# Side-chain replacements in a helical minibinder against ribosomal protein uL24

The site considered here on bacterial large ribosomal subunit protein uL24 poses a problem of mixed chemistry. Arginines, lysines and glutamates lie among exposed loop backbone and small nonpolar patches, and any polar group that a binder covers must be compensated for the water it loses. The binder is a 74-residue miniprotein that presents two helices to this surface.

Target sequence: MAQAKQNASKQVARRQASRGLKKGDPVMVIAGGHKVKRPNKGKVGKIMSFVGKERDRVIVEGINMITKHQRATAPGKPAGKLQKEGSIHISNVMYYVEKIKSPVRLRHQFLEDGKKVRGYIHPENGEFVQLES

Starting binder sequence: SIVERLRRQTKQQLAKIDAATDARADYTHMLAQDPGNRRLQRIVARLRRILRRMEARLDRLEFRFAREAKRARQ

Co-folded model of the target and the binder:
């Protein structure tokens, strides 16, 4: 974890701090897609799962909807178009704090008893705010 | 005040990172359509390096902001 050190180790950890996000976390899409067609940027949803070989992609509820054609391969199962969430690379999302209506960078801190907790630096007052979950 | 300056600088750095992240997304999309394009490969690699440096600066600004804000509250 980047501590009092000021260098690029925290930058590298942004990609590795994908591990700071958990299933169920509210996230905002901060990037992705074509520059003119960024249909998901700014949308907020909860992480449903981590996917991909390196578990570096997420499925976010209601975001990045894609159409999948279902073949009519079984009796009683009509062919059709299905809507499901496509994956989003974790570098394109950030934890979203509803109380301040802002995405934040997650950080860890150790409490007095040594317990490691997640939180963020409040953008207006600089205070470390521990996440409730 | 130093706290107000650091708050402003942190927000400005976030805006720069947002713009660079959008640029990386654009070129990554273009590269996906033309995977062997060496110029696009180099552009994406450069943007990744730039973003790493910008994120490191943001981390330093946030640390200083939190520290100075705490000191000012005492």
């Amino acid at each position: 974890m980047a501590q009092a050190k000021q260098n690029a180790s925290k930058q590298v950890a942004r990609r590795q701090a994908s591990r700071g996000l958990k299933k169920g976390d509210p996230v905002m899409v901060i990037a992705g897609g074509h520059k003119v067609k960024r249909p998901n940027k700014g949308k907020v949803g909860k992480i449903m799962s981590f996917v991909g070989k390196e578990r570096d992609r997420v499925i976010v509820e209601g975001i990045n909807m894609i159409t999948k054609h279902q073949r009519a391969t079984a009796p009683g199962k009509p062919a059709g178009k299905l809507q499901k969430e496509g994956s989003i690379h974790i570098s394109n999302v950030m934890y979203y704090v509803e109380k301040i209506k802002s995405p934040v960078r997650l950080r860890h801190q150790f409490l007095e008893d040594g317990k490691k907790v997640r939180g963020y630096i409040h953008p207006e007052n600089g205070e470390f705010v521990q996440l409730e979950s | 005040s130093i706290v107000e300056r650091l708050r402003r600088q942190t927000k400005q750095q976030l805006a720069k990172i947002d713009a660079a992240t959008d640029a990386r997304a654009d070129y990554t999309h273009m590269l996906a359509q033309d995977p062997g394009n060496r110029r696009l490969q180099r552009i994406v690699a450069r943007l990744r390096r730039i973003l790493r440096r910008m994120e490191a600066r943001l981390d330093r600004l946030e640390f200083r902001f939190a520290r100075e804000a705490k000191r000012a509250r005492q």

All structures and effects on binding described here are computed, and none has been tested by experiment. Each trial makes one or more replacements in the baseline, the best design up to that point, and is compared with it. Target residues are labeled as such; all others belong to the binder.

## The middle of the two helices

Trial 1 changes leucine 58 to alanine in helix 2 and is predicted to improve binding. Leu58 rests against target Arg105, whereas Ala58 only grazes it. Glu55 gains a backbone hydrogen bond with that arginine, and His29 comes to lie against target His34. The smaller side chain may let the helix settle more favorably around the arginine. Ala58 is carried forward.

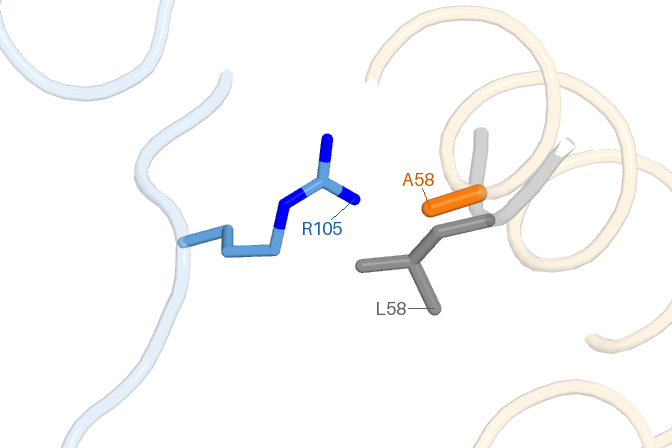
Leucine 58 to alanine beside target Arg105, with the old side chain in gray, the new one in orange and the target in blue. Each close-up shows one of several predicted models, with close polar atoms joined by dashes; a bond that most other predictions lack is treated as absent in the text.

Trial 2, aspartate 22 to glutamine in helix 1, gives a predicted gain. Asp22 forms salt bridges with target Arg38 and Lys41. Gln22 instead hydrogen-bonds to the backbone of target Ile30 and lies against target Ala31 and Lys41, while Asp59 loses its salt bridge to target Arg107. A neutral side chain may be cheaper to shield from water against this loop, even with basic residues nearby. Gln22 joins the baseline.

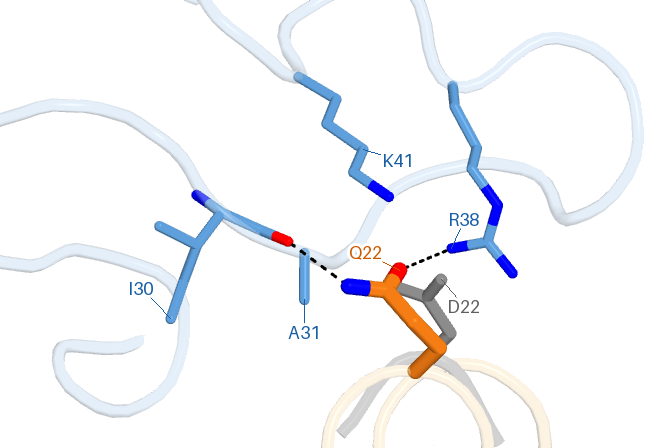
Aspartate 22 to glutamine, with target Ile30, Ala31, Arg38 and Lys41.

## Helix 2 opposite target Arg105 and Arg107

Trial 3 combines alanine 58 to threonine, aspartate 59 to leucine and glutamate 62 to arginine, and is predicted to impair binding severely. In the baseline, Asp59 pairs with target Arg105, and Glu62 with target Arg105 and Arg107. The variant cannot be placed reliably on the target. Removing both acids and adding a positive charge plausibly causes repulsion, although no single replacement can be blamed.

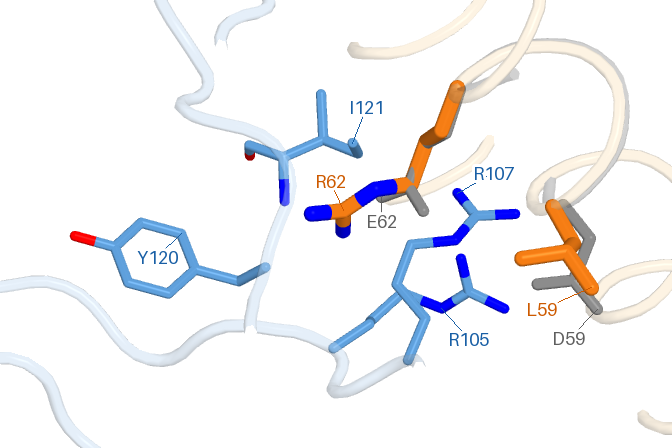
Aspartate 59 to leucine and glutamate 62 to arginine, laid onto the baseline pose near target Arg105, Arg107, Tyr120 and Ile121.

In trial 4, aspartate 59 to tyrosine makes the design less likely to bind, by the model. The salt bridge to target Arg105 gives way to packing and a backbone hydrogen bond with target Arg107. Target Arg105 also loses its salt bridge with Glu62 and its backbone hydrogen bond with Glu55. New packing by Leu14, Glu62 and Arg73 apparently does not repay the disturbance of this polar network, and Asp59 stays.

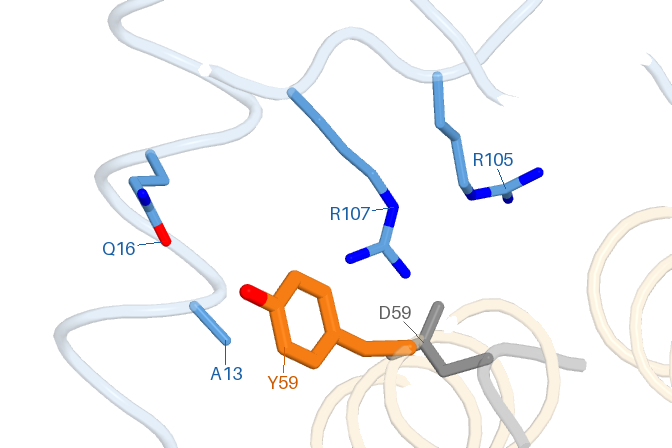
Aspartate 59 to tyrosine, with target Ala13, Gln16, Arg105 and Arg107.

Trial 5 changes glutamate 55 to tyrosine, alanine 58 to glutamate and phenylalanine 65 to lysine, with a large predicted loss. Baseline Glu55 pairs with target Arg19 and Arg105, and Phe65 covers target Ile121, Pro123, Asn125 and Gly126. No dependable bound structure emerges for the variant. Crowding at position 58 or a charge in place of the Phe65 ring could contribute, but the effects are not separated.

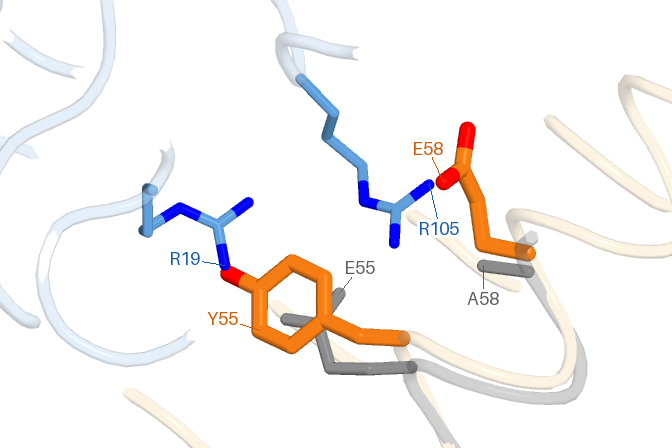
Glutamate 55 to tyrosine and alanine 58 to glutamate, superimposed on the baseline pose with target Arg19 and Arg105.

Trial 6, glutamate 62 to glutamine, is predicted to weaken binding. The amide touches and hydrogen-bonds to target Arg107 but cannot reproduce the salt bridges to both arginines. Asp59 switches from target Arg105 to target Arg107, and Glu55 loses its backbone hydrogen bond. Because glutamine nearly matches glutamate in shape, the result suggests that the charge itself matters here. Glu62 is retained.

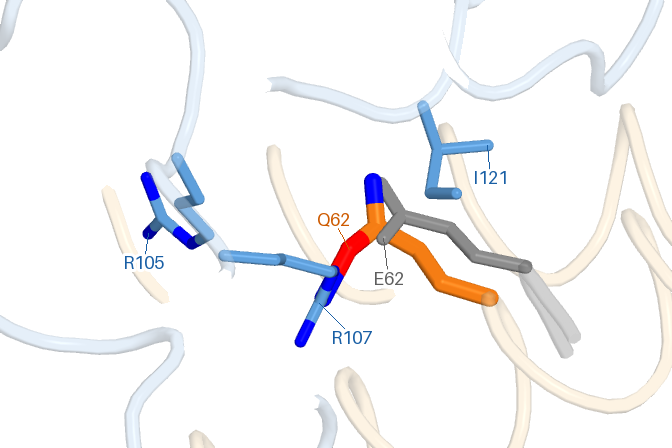
Glutamate 62 to glutamine, with target Arg105, Arg107 and Ile121.

## The binding face of helix 1 and its helix 2 neighbors

Trial 7 changes aspartate 18 to alanine, glutamine 22 to aspartate and alanine 58 to leucine, and the design is much less likely to bind, by the model. Position 18 makes only marginal contact before and after. Asp22 recovers its salt bridges to target Arg38 and Lys41, Leu58 again leans on target Arg105, and Glu55 loses its backbone hydrogen bond. The result is consistent with undoing trials 1 and 2, leaving the contribution of Ala18 unknown.

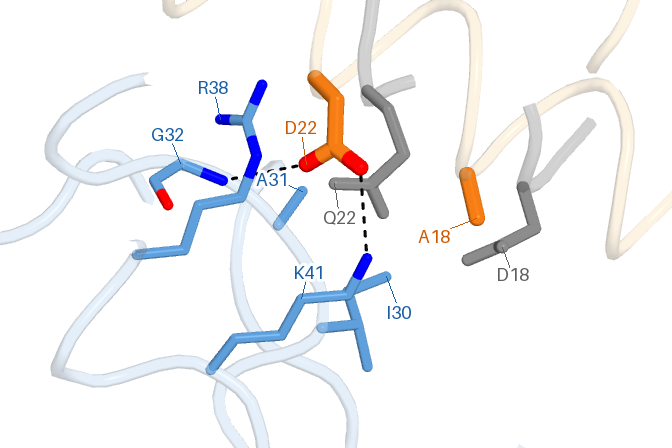
Glutamine 22 to aspartate and aspartate 18 to alanine, with target Ile30, Ala31, Gly32, Arg38 and Lys41.

In trial 8, arginine 7 to proline, leucine 14 to valine and alanine 58 to valine together bring a large predicted loss. Baseline Arg7 hydrogen-bonds to the backbone of target Glu124, while Leu14 and Ala58 brush target Arg105. The variant's placement is too uncertain to assign contacts. Proline interrupts helical hydrogen bonding and β-branched valine is a poor helix former, so the damage may lie partly in the binder's own fold.

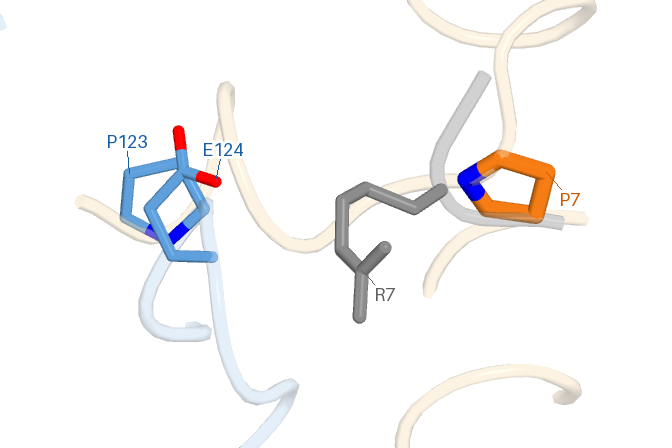
Arginine 7 to proline, laid onto the baseline pose beside target Pro123 and Glu124.

Trial 9 changes leucine 14 to aspartate and is predicted to weaken binding greatly. A glancing contact with target Arg105 becomes a salt bridge, and Asp18, Glu55 and Asp59 gain salt bridges to target Lys41, Arg15 and Arg107, respectively. Glu55 loses its backbone hydrogen bond, but the contacts alone explain the outcome poorly. Leucine may support the helix pair, or a carboxylate may be costly to bury here. Leu14 remains.

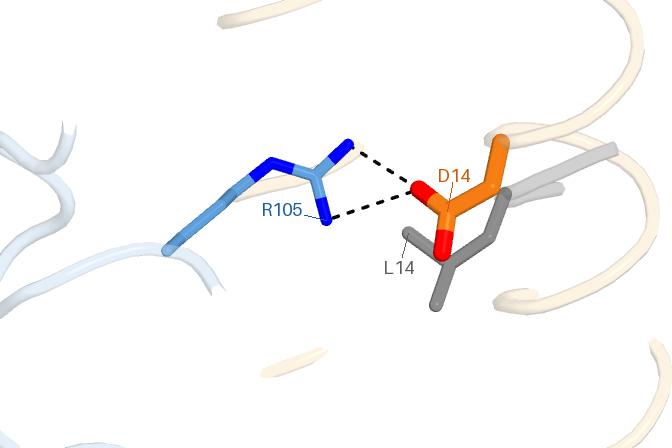
Leucine 14 to aspartate beside target Arg105.

Trial 10 combines aspartate 18 to isoleucine, alanine 25 to serine and glutamate 55 to glutamine, and is predicted to strengthen binding. Where Asp18 scarcely reaches target Ile30, Ile18 nestles against target Ile30 and Met94. Ser25, like alanine, only skims the surface. Gln55 gives up the salt bridges to target Arg19 and Arg105 but hydrogen-bonds to the latter, in addition to keeping the backbone bond.

Nearby, Leu14 now meets target Met94 and Arg105, and Lys11 meets target Pro123, while Gln22 loses its bond to target Ile30 and Ala66 eases away from target Ile121. A broader nonpolar contact is a plausible explanation, although no replacement is tested alone. All three enter the baseline.

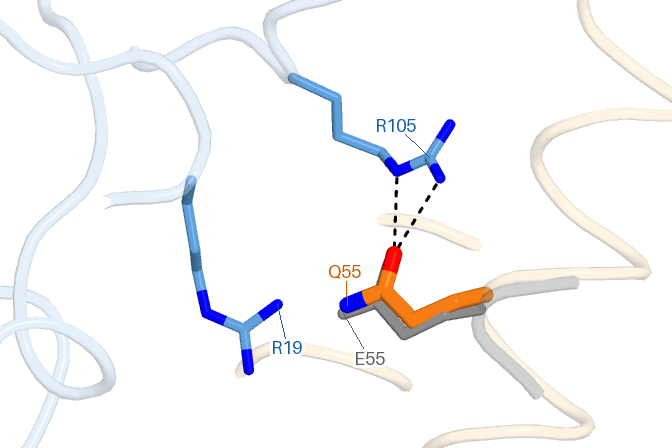
Glutamate 55 to glutamine, with target Arg19 and Arg105.

## The two ends of the interface

Trial 11, phenylalanine 65 to asparagine in helix 2, gives a predicted loss. The ring spans target Ile121, Pro123, Asn125 and Gly126, where two strands join through a short loop. Asn65 makes only faint contact with target Pro123 and Gly126. A small polar group probably cannot replace the broad surface of the ring, and Phe65 is kept.

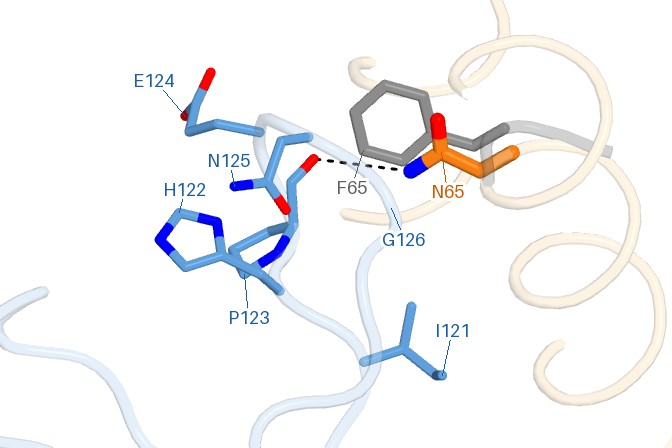
Phenylalanine 65 to asparagine against target residues Ile121 through Gly126.

Trial 12 changes isoleucine 17 to aspartate, serine 25 to tyrosine and arginine 73 to tyrosine, and is predicted to impair binding sharply. In the baseline, Ile17 lies at the fringe of target Arg105, Ser25 sits near target Ala31, Gly32 and Asn92, and Arg73 engages target Glu127 and the backbone of target Asn125. Without a trustworthy pose for the variant, a misplaced charge at 17, crowding at 25 and lost polar contacts at 73 all remain possible causes.

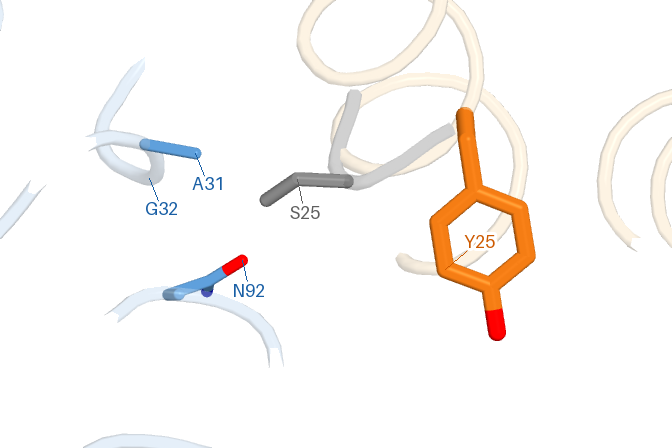
Serine 25 to tyrosine, superimposed on the baseline pose with target Ala31, Gly32 and Asn92.

In trial 13, arginine 24 to glutamate leaves predicted binding about the same. Arg24, in helix 1, hardly reaches target Ser91, and Glu24 has no persistent partner; elsewhere Ala66 regains contact with target Ile121. Tolerance of a charge reversal suggests that this position is peripheral. The baseline keeps Arg24.

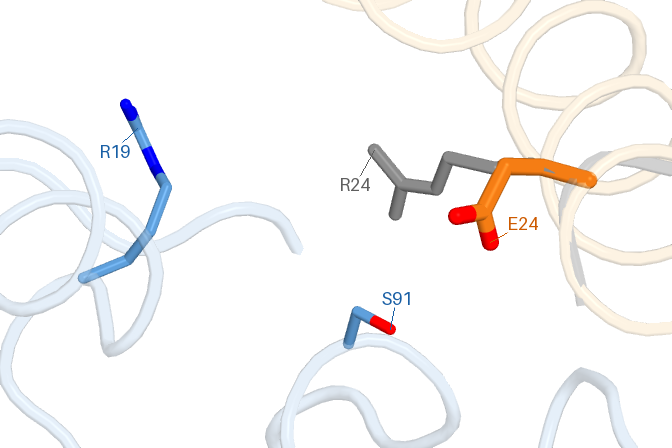
Arginine 24 to glutamate, with target Arg19 and Ser91.

Trial 14 changes phenylalanine 65 to threonine, making the design far less likely to bind, by the model. Of the ring's contacts, only a light touch on target Gly126 survives. Arg73 loses its hydrogen bond to target Asn125 and its packing against target Glu127, and Ile18 parts from target Met94. Together with trial 11, this suggests that the position needs a large nonpolar surface, which may also help seat the rest of the binder.

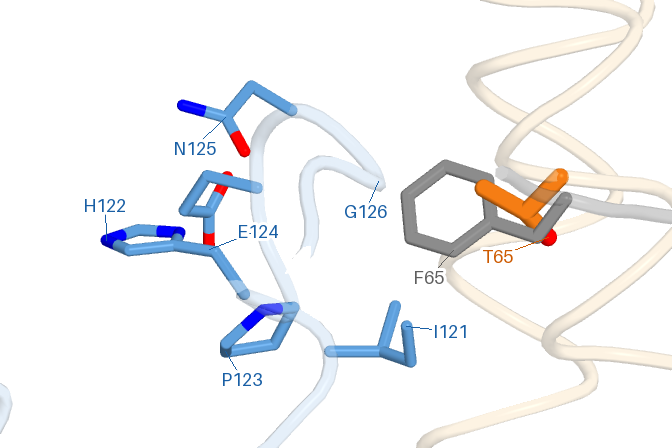
Phenylalanine 65 to threonine against target residues Ile121 through Gly126.

## Helix 1 along the target's Ile30 loop and Met94

Trial 15 combines arginine 7 to lysine, threonine 21 to isoleucine and glutamine 22 to valine, with no appreciable predicted change. Lys7 preserves the contacts with target Glu124 and adds a salt bridge. Position 21 shifts from target Ala31 to target Ile30. Val22 still meets target Ala31 but lacks the glutamine's hydrogen bonds to target Gly32 and Lys41, and Leu14 loses contact with target Met94. Small gains and losses may cancel, and none of the replacements is adopted.

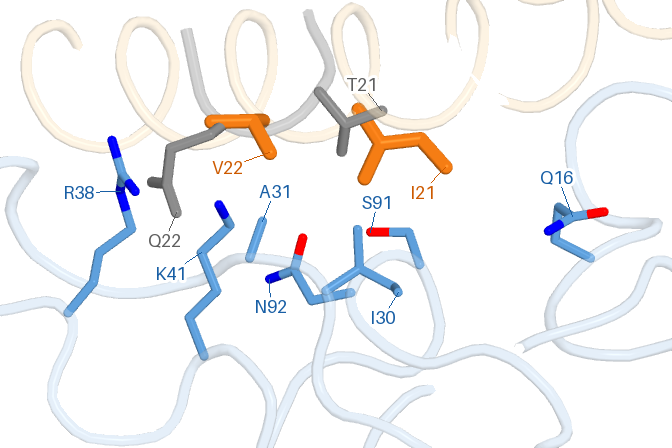
Glutamine 22 to valine and threonine 21 to isoleucine, with target residues including Ile30, Ala31, Arg38 and Lys41.

Trial 16 changes glutamine 22 to valine, alanine 45 to arginine and arginine 48 to asparagine; the design is about as likely to bind, by the model. Positions 45 and 48 in helix 2 make no lasting contact in either form. Val22 keeps the packing against target Ala31 and Arg38 without the hydrogen bonds. The predicted gain in trial 2 may therefore owe more to removing aspartate than to any bond made by glutamine. The baseline stands.

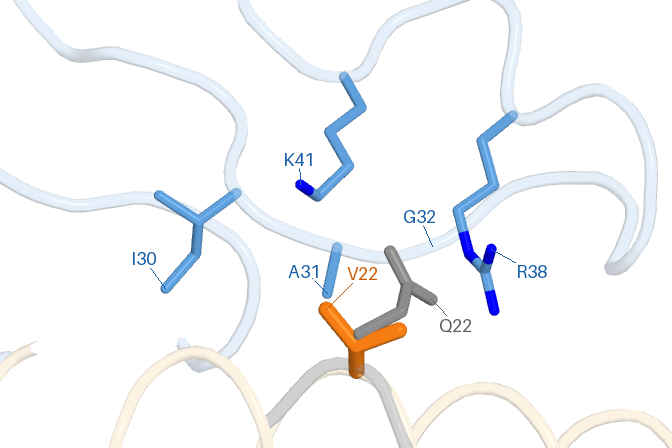
Glutamine 22 to valine, with target Ile30, Ala31, Gly32, Arg38 and Lys41.

In trial 17, isoleucine 18 to valine, glutamine 22 to asparagine and arginine 24 to proline are together predicted to weaken binding. Val18 reaches target Ile30 but no longer target Met94. Asn22 lies against target Ala31 and Arg38 without the glutamine's hydrogen bonds, and Pro24 finds no regular partner. Reduced packing and a proline within helix 1 are both plausible causes, which this trial cannot distinguish.

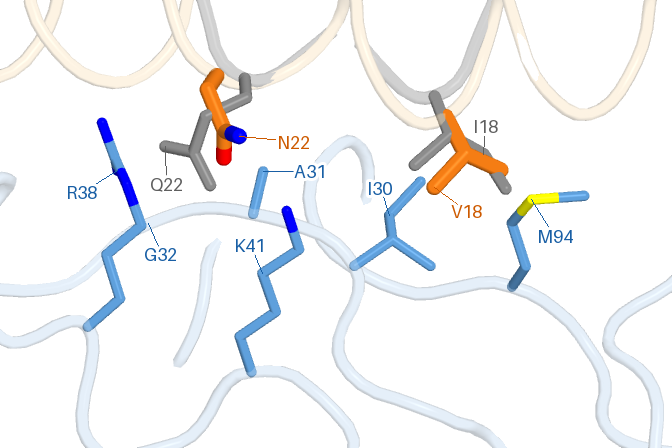
Glutamine 22 to asparagine and isoleucine 18 to valine, with target residues including Ile30, Ala31, Arg38 and Met94.

Trial 18 changes glutamine 22 to asparagine, histidine 29 to threonine and methionine 54 to leucine, and predicted binding is essentially unchanged. Here Asn22 hydrogen-bonds to target Arg38 and the backbone of target Ile30. Thr29 drops a marginal contact with target His34, and position 54 stays off the interface. Ile18 loses its packing against target Met94, so neither that loss nor Asn22 seems sufficient to explain trial 17. The variant is not carried forward.

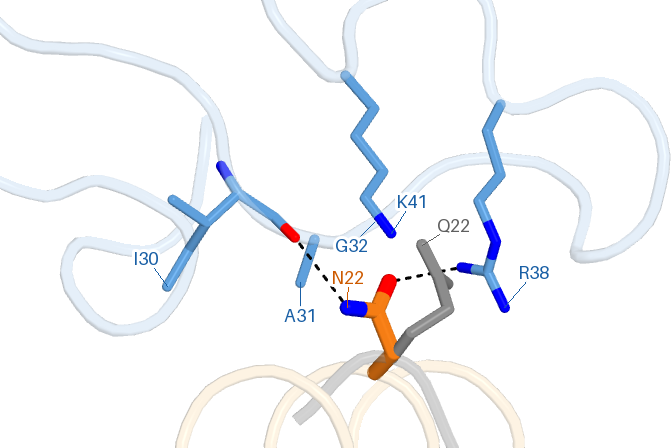
Glutamine 22 to asparagine, with target Ile30, Ala31, Gly32, Arg38 and Lys41.

Trial 19 combines arginine 7 to tyrosine, leucine 14 to tyrosine and alanine 66 to asparagine, and the predicted loss is large. In the baseline, Arg7 engages target Glu124, Leu14 fits against target Met94 and Arg105, and Ala66 lies near target Ile121 and Gly126. The variant has no well-defined bound arrangement. Tyrosine may be too bulky at position 14, but either of the other replacements could also be responsible.

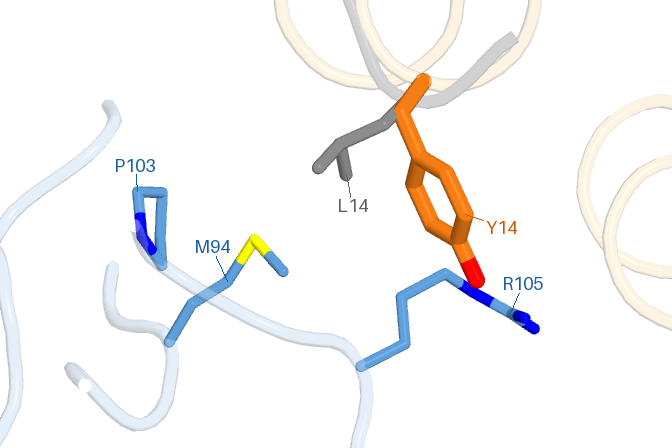
Leucine 14 to tyrosine, laid onto the baseline pose with target Met94, Pro103 and Arg105.

## The interface as a whole

The best design overall is that of trial 10, which differs from the start by Ile18, Gln22, Ser25, Gln55 and Ala58. It is far more likely to bind than the starting design, by the model, and its interface is predicted with confidence.

Final binder sequence: SIVERLRRQTKQQLAKIIAATQARSDYTHMLAQDPGNRRLQRIVARLRRILRRMQARADRLEFRFAREAKRARQ

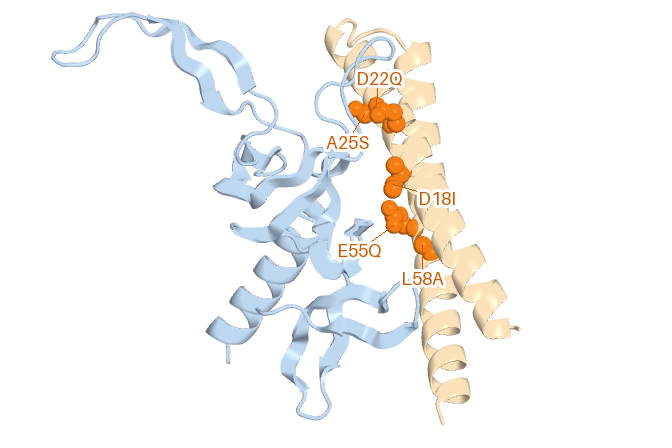
The final complex, with the target in pale blue, the binder in pale orange and the side chains that differ from the start as orange spheres.

On helix 2, the predictions favor a broad nonpolar ring at position 65 against the target's Ile121 to Gly126 segment, and acids at 59 and 62 facing target Arg105 and Arg107. Alanine is preferred to leucine at 58, and a neutral hydrogen-bonding residue is accommodated at 55. On helix 1, they favor aliphatic side chains at 14 and, on less direct evidence, 18, over target Met94 and Ile30, with an uncharged residue at 22. Basic residues at 7, 11 and 73 meet target Glu124 and Glu127, although their individual contributions are untested.

The predictions disfavor aspartate at 14 or 22, removal of the charge at 59 or 62, and small polar residues at 65. Prolines within helix 1 and tyrosines at 14 or 25 also warrant caution, though they appear only in combined replacements. On this largely basic surface, a modeled salt bridge is not in itself a predicted gain: acids are favored where helix 2 faces the target's arginine pair, and neutral packing along the stretch of helix 1 from 14 to 22.